Student: How does a helical binder grip a surface of strands and loops where tyrosine rings lie among charged groups and small polar side chains? The target is a DUF4397 domain-containing protein from Hymenobacter, and the minibinder has 66 residues.

Target: MKHFILLIFLSLGSLLQVSCQKETVTDGVRVRVKNASSYQFKDVHIDTSGGTNDYGRLNAGKETEYAAYTQAYNYAYIKVTIDGRDLVLQPTDYVGETALESGKYTYRVGVSDLAAGRLSLALEKD

Starting design: QRLYRRYYREYQEAQREFQEVLRQYRRIRAQGGPGAEELLEMLQEQMQRMFEEIQRLQEILYMLAQ

This is the structural model for those sequences.
Amino acid sequence: MKHFILLIFLSLGSLLQVSCQKETVTDGVRVRVKNASSYQFKDVHIDTSGGTNDYGRLNAGKETEYAAYTQAYNYAYIKVTIDGRDLVLQPTDYVGETALESGKYTYRVGVSDLAAGRLSLALEKD
Amino acid sequence: QRLYRRYYREYQEAQREFQEVLRQYRRIRAQGGPGAEELLEMLQEQMQRMFEEIQRLQEILYMLAQ
Repeated sequence: MKHFILLIFLSLGSLLQVSCQKETVTDGVRVRVKNASSYQFKDVHIDTSGGTNDYGRLNAGKETEYAAYTQAYNYAYIKVTIDGRDLVLQPTDYVGETALESGKYTYRVGVSDLAAGRLSLALEKD
Repeated sequence: QRLYRRYYREYQEAQREFQEVLRQYRRIRAQGGPGAEELLEMLQEQMQRMFEEIQRLQEILYMLAQ
């Protein structure tokens, strides 16, 4: 094995110092997407800036499973498809924001104006 | 109708490009370190220009939808 692997073994040999390693439990931010609208989302794309995911159909009122991300914020880039049209929510208010602490969160995605293609987003800590 | 779809595509691409820069901004802000403040200022200026383009495209789309 290369010298890099040997260094990893040395850190494992300090079990009392396991705090130097990531927890065996998820140590990032877990996020799910909720369709808080009355429309069916055919496709859902999310980019938290700490990872991306794509989901297929997400019916009105339904939620995805939680997925782990290395980072997330109050707002995420979200694209959904409704009736063959892609609608995008792009965060543009980033001044003074801080990354979310480790935990579970739900992005509640609504449709504030379908004709204008406007989505709404609210973060909920679970 | 075809012109609207063309500008809508440009609008979505501009939003995607903004997200790419925002991702870099968020990463650098989280890391910190020497030179981070200067890089963040550069990215903010870039994002401001990109935001102005997104607003321009929104105005065009609004006018085409009248």

Tutor: It has to cover the nonpolar patches while giving partners to polar groups that lose their water. The structures here are modeled, so read every effect on binding as a prediction, not a measurement.

Student: Would mutating the binder from Q to K at position 12 make binding worse or better?

Tutor: Far worse, by prediction. Q12, in the first helix, hydrogen-bonds to the backbone of target D86, while the variant has no reliable placement. Lysine probably cannot reproduce the amide's bonding geometry.

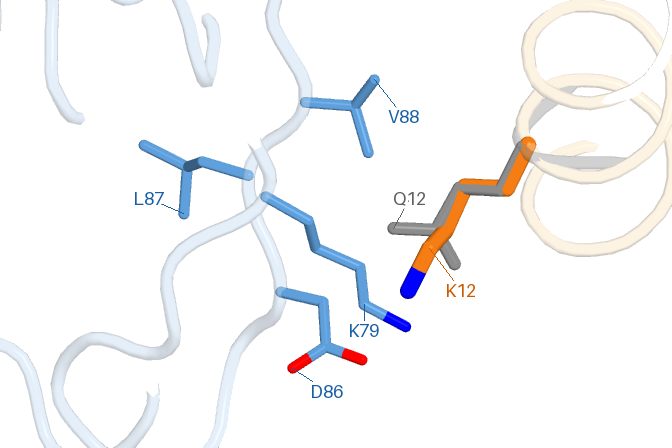
Q to K at position 12, with the old side chain gray, the new one orange, and target K79, D86, L87 and V88 blue. These views use one predicted model apiece and draw its polar contacts as dashes; the text goes by what most predictions agree on, which may be fewer bonds.

Student: True or false: R to V at position 26 would outperform the starting design.

Tutor: False, it is predicted to underperform badly. R26 hydrogen-bonds to target S49 and the Y75 backbone, rests against Y73 and forms a salt bridge with E97. Valine is short and nonpolar, which may explain why no convincing complex emerges.

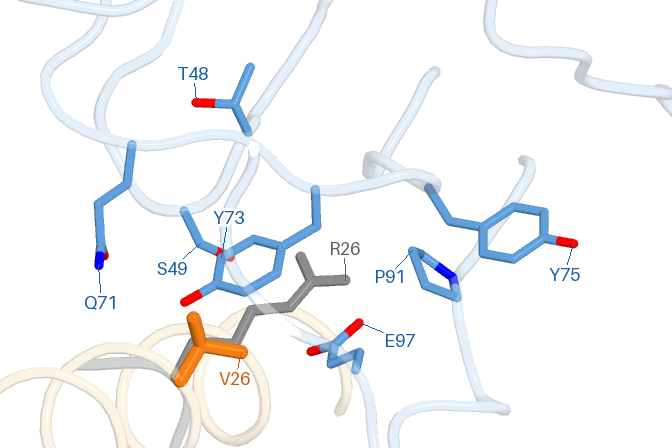
R to V at position 26, with target S49, Y73, Y75 and E97.

Student: Your verdict on F to H at position 18: tighter, looser or the same?

Tutor: Much looser, as modeled. F18 lies against target Q90, T92 and Y94. With histidine the docking is uncertain, perhaps because a smaller, more polar ring covers that patch poorly.

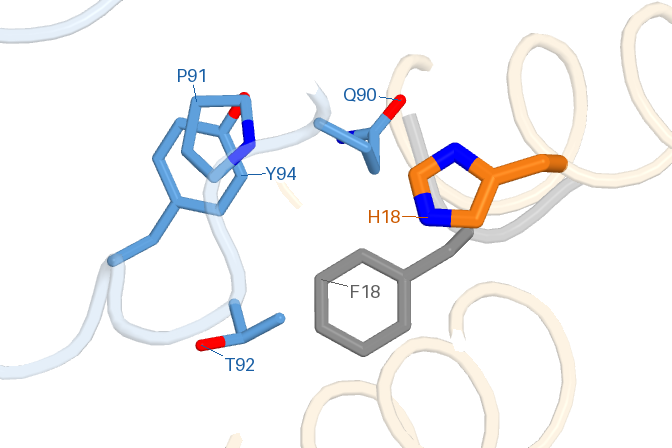
F to H at position 18, with target Q90, T92 and Y94.

Student: Does R to N at position 26 impair binding?

Tutor: Yes, predicted binding is severely impaired, with no dependable pose. Asparagine can hydrogen-bond, but presumably lacks the reach and charge to engage target S49 and E97 together.

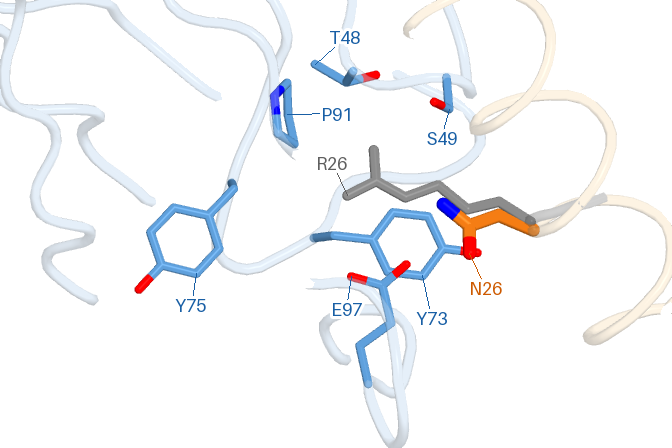
R to N at position 26, with target S49, Y73 and E97.

Student: Would Q to F at position 44 make binding worse or better?

Tutor: Far worse in the prediction. Q44, in the second helix, only grazes target Y94, yet the variant cannot be placed with confidence. So slight a contact does not explain the loss.

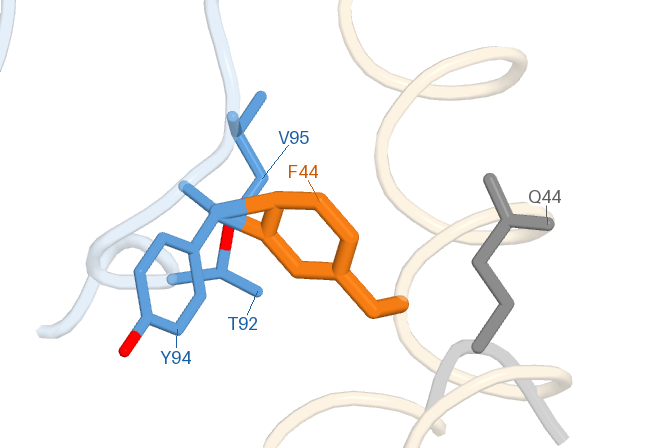
Q to F at position 44, with target T92, Y94 and V95.

Student: True or false: Q to V at position 19 would beat the best design so far.

Tutor: False, it is expected to fall far behind. Q19 sits against target D47 and Y77 and hydrogen-bonds to S49 and Q90. Valine's side chain cannot make those bonds, a plausible reason its binding mode is unresolved.

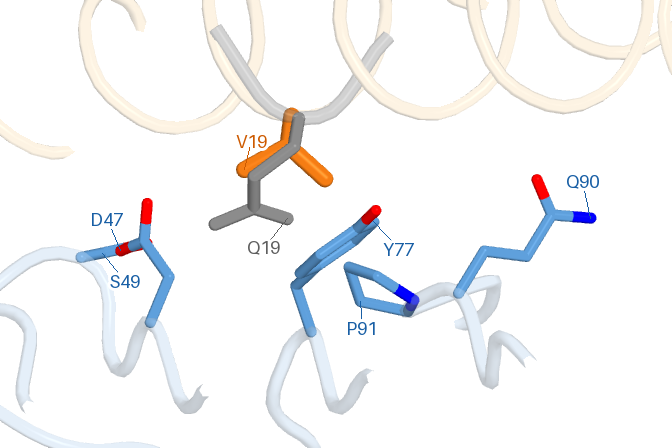
Q to V at position 19, with target D47, S49, Y77 and Q90.

Student: Tighter, looser or the same for L to A at position 22?

Tutor: Much looser, by computation. L22 nestles against target P91 and Y94. Alanine yields no trustworthy arrangement and probably leaves a gap over these rings.

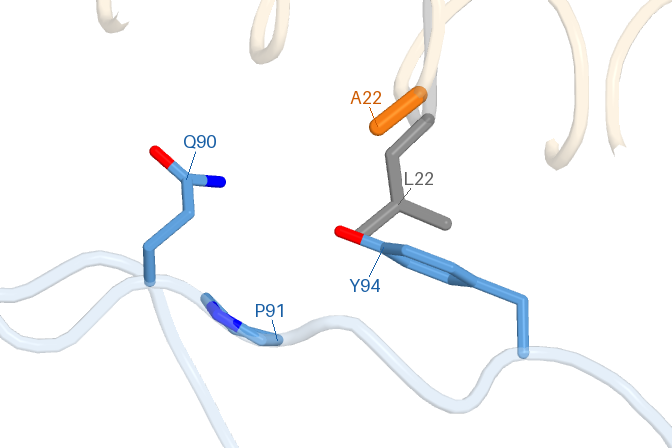
L to A at position 22, with target P91 and Y94.

Student: Does A to R at position 30 impair binding?

Tutor: No, it improves predicted binding. A30 hardly reaches target Q71, whereas arginine lies against it. The added contact may outweigh the loss of binder R26's hydrogen bond to the target Y75 backbone. This mutation is carried forward.

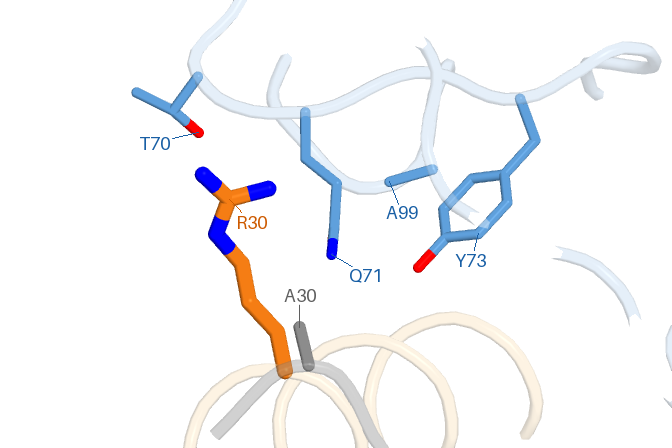
A to R at position 30, with target T70, Q71 and Y73.

Student: On that background, would F to Q at position 18 be worse or better?

Tutor: Far worse, as predicted binding goes, and the pose is uncertain. Like histidine, glutamine probably lacks the broad nonpolar face that F18 presents to target Q90, T92 and Y94.

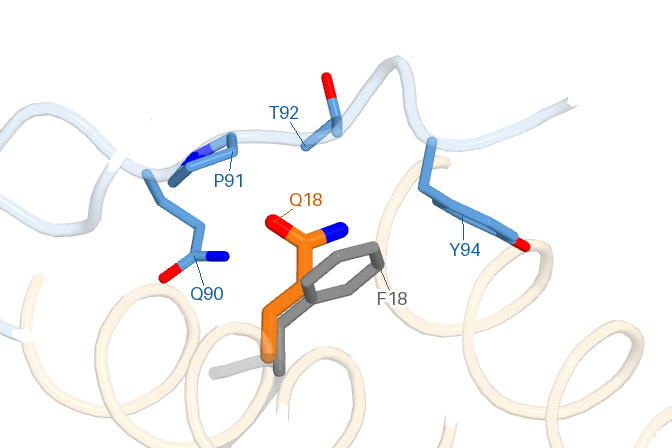
F to Q at position 18, with target Q90, T92 and Y94.

Student: True or false: R to M at position 26 would outperform the best design so far.

Tutor: False, it is computed to do far worse, without a credible docking. Methionine is long but uncharged, suggesting that length cannot replace R26's hydrogen bond to target S49 and salt bridge with E97.

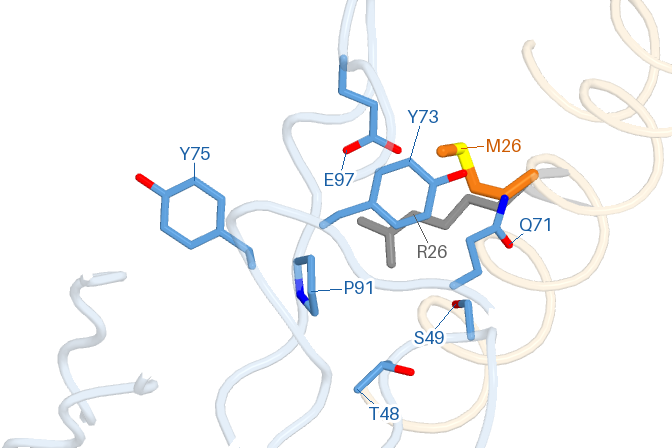
R to M at position 26, with target S49, Y73 and E97.

Student: What is the verdict on R to K at position 16?

Tutor: About the same predicted binding. R16 sits near the like charge of target K79, while lysine just brushes target Y77. Keeping the positive charge may be why little changes. R16 stays.

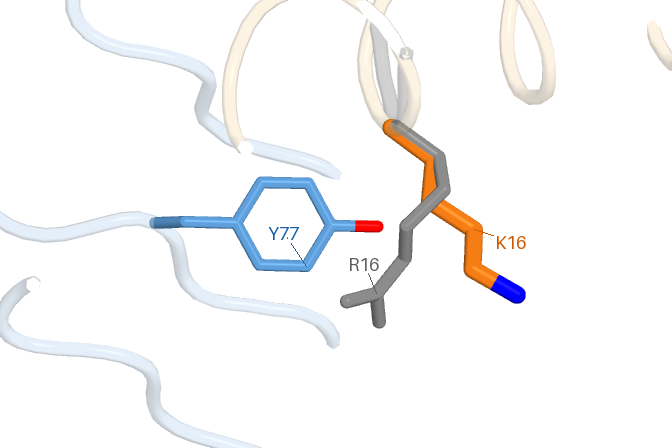
R to K at position 16, with target Y77.

Student: Does R to H at position 23 impair binding?

Tutor: Yes, heavily, according to the model. R23 forms a salt bridge with target D47 and touches S49. The variant has no clear placement; its rigid ring may fit poorly beside that serine.

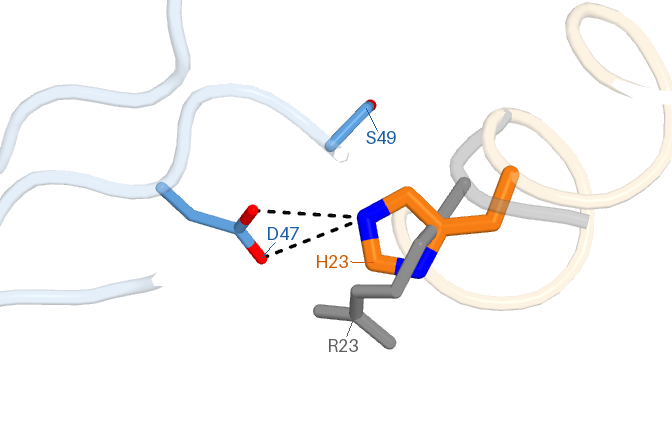
R to H at position 23, with target D47 and S49.

Student: Would Y to S at position 25 make binding worse or better?

Tutor: Far worse, by prediction. Y25 leans on target Y94, while serine keeps no stable contact. Elsewhere, binder Y8 and Q12 lose their hydrogen bonds to the target D86 backbone, Y8 leaves target R85, and binder Y62 meets target A115 and A116. Removing the ring may let the whole binder shift.

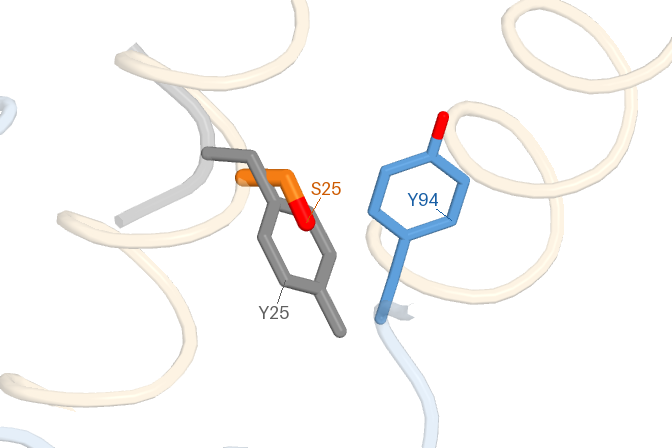
Y to S at position 25, with target Y94.

Student: True or false: R to Q at position 23 would beat the best design so far.

Tutor: False, it is predicted to trail far behind. No reliable pose shows what replaces arginine's contacts with target D47 and S49. Being polar is apparently not enough here.

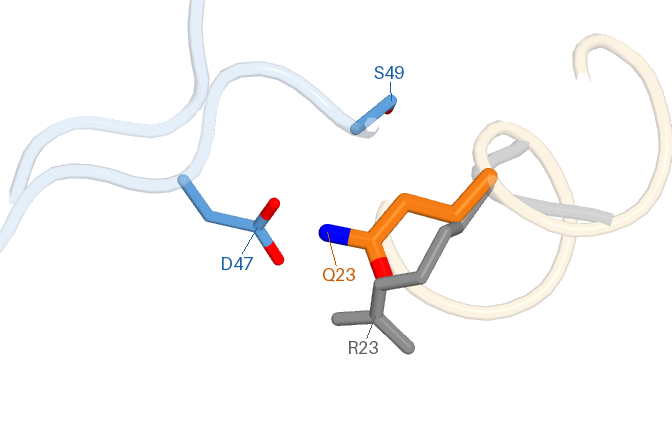
R to Q at position 23, with target D47 and S49.

Student: Tighter, looser or the same for L to Q at position 22?

Tutor: Much looser in the model, with the docking in doubt. L22 covers target Y94 in the best design so far. Taken with alanine, this suggests that both bulk and nonpolar character matter.

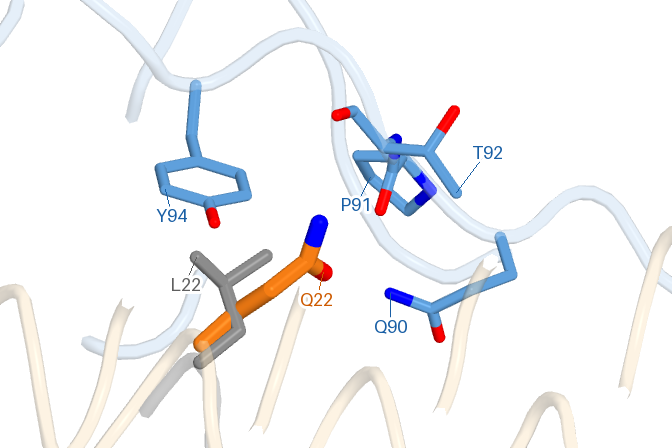
L to Q at position 22, with target P91 and Y94.

Student: Does Q to N at position 19 impair binding?

Tutor: Yes, expected binding drops sharply. Q19 now hydrogen-bonds to target D47, S49 and Q90. Asparagine gives no convincing complex, perhaps because the same amide, on a chain one carbon shorter, cannot reach these partners.

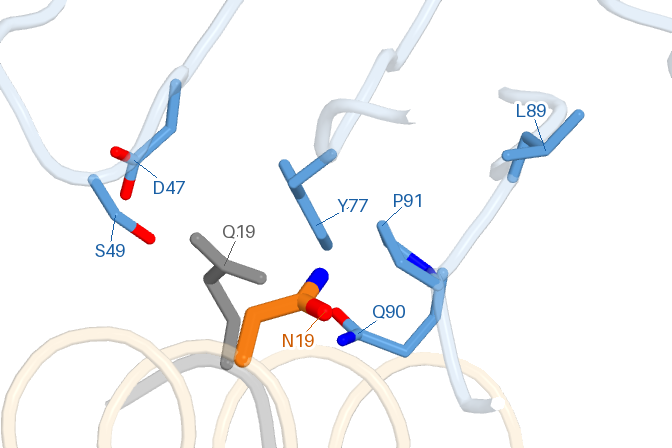
Q to N at position 19, with target D47, S49, Y77 and Q90.

Student: Would R to T at position 23 make binding worse or better?

Tutor: Better, the prediction says. Threonine stays against target S49 and adds a hydrogen bond to it, although target D47 loses both the R23 salt bridge and its hydrogen bond with binder Q19. A compact hydroxyl-bearing side chain may fit here as histidine and glutamine do not. T23 is kept alongside R30.

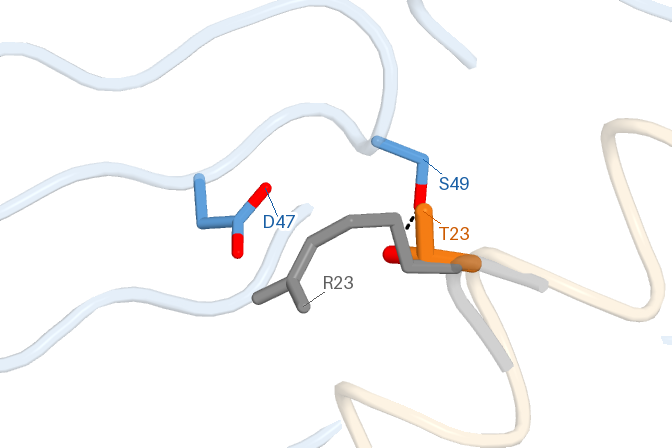
R to T at position 23, with target D47 and S49.

Student: True or false: Y to D at position 62 would outperform the best design so far.

Tutor: True, it is predicted to bind better. Y62, in the second helix, has no lasting target contact, whereas aspartate forms a salt bridge with target R118. Binder Q12 also settles against target D86. The new charge pair likely drives the gain, and D62 is kept.

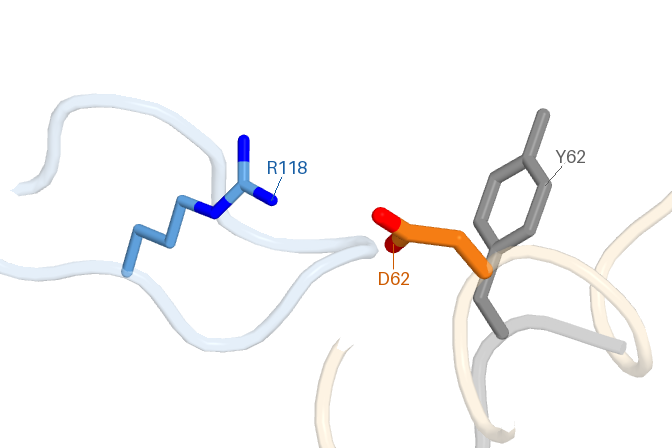
Y to D at position 62, with target R118.

Student: Which design is best overall?

Tutor: The one combining A to R at position 30, R to T at position 23 and Y to D at position 62. It is predicted to bind far better than the start, with a confidently modeled interface.

Final design: QRLYRRYYREYQEAQREFQEVLTQYRRIRRQGGPGAEELLEMLQEQMQRMFEEIQRLQEILDMLAQ

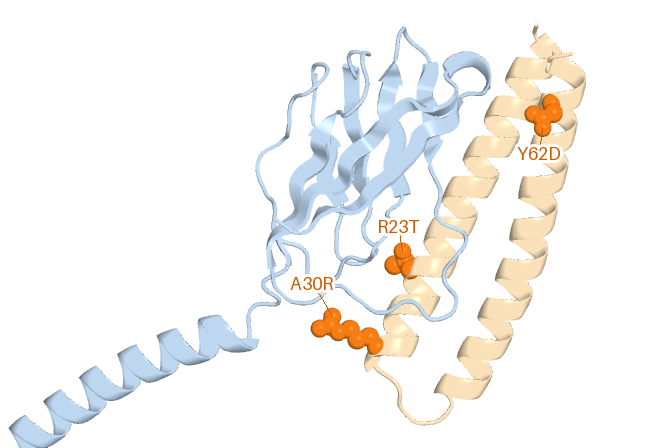
The final complex, with the target pale blue, the binder pale orange and the side chains that differ from the start as orange spheres.

Student: What does this target want from a binder?

Tutor: The predictions favor an interface carried mainly by the first helix. Binder F18, L22 and Y25 supply bulky nonpolar or aromatic surfaces around target Y94, supported by M47 and F51 from the second helix. Polar groups need the reach to meet their partners: glutamine at 12 for the target D86 backbone, glutamine at 19 for target S49 and Q90, and arginine at 26 for target S49 and E97.

They also favor threonine at 23 beside target S49, arginine at 30 against target Q71, and an acidic side chain at 62 facing target R118. Position 16 accepts arginine or lysine. They argue against smaller or more polar residues at 18, 22 and 25, shortening Q19, and removing the charge at 26, as well as lysine at 12, histidine or glutamine at 23, and phenylalanine at 44.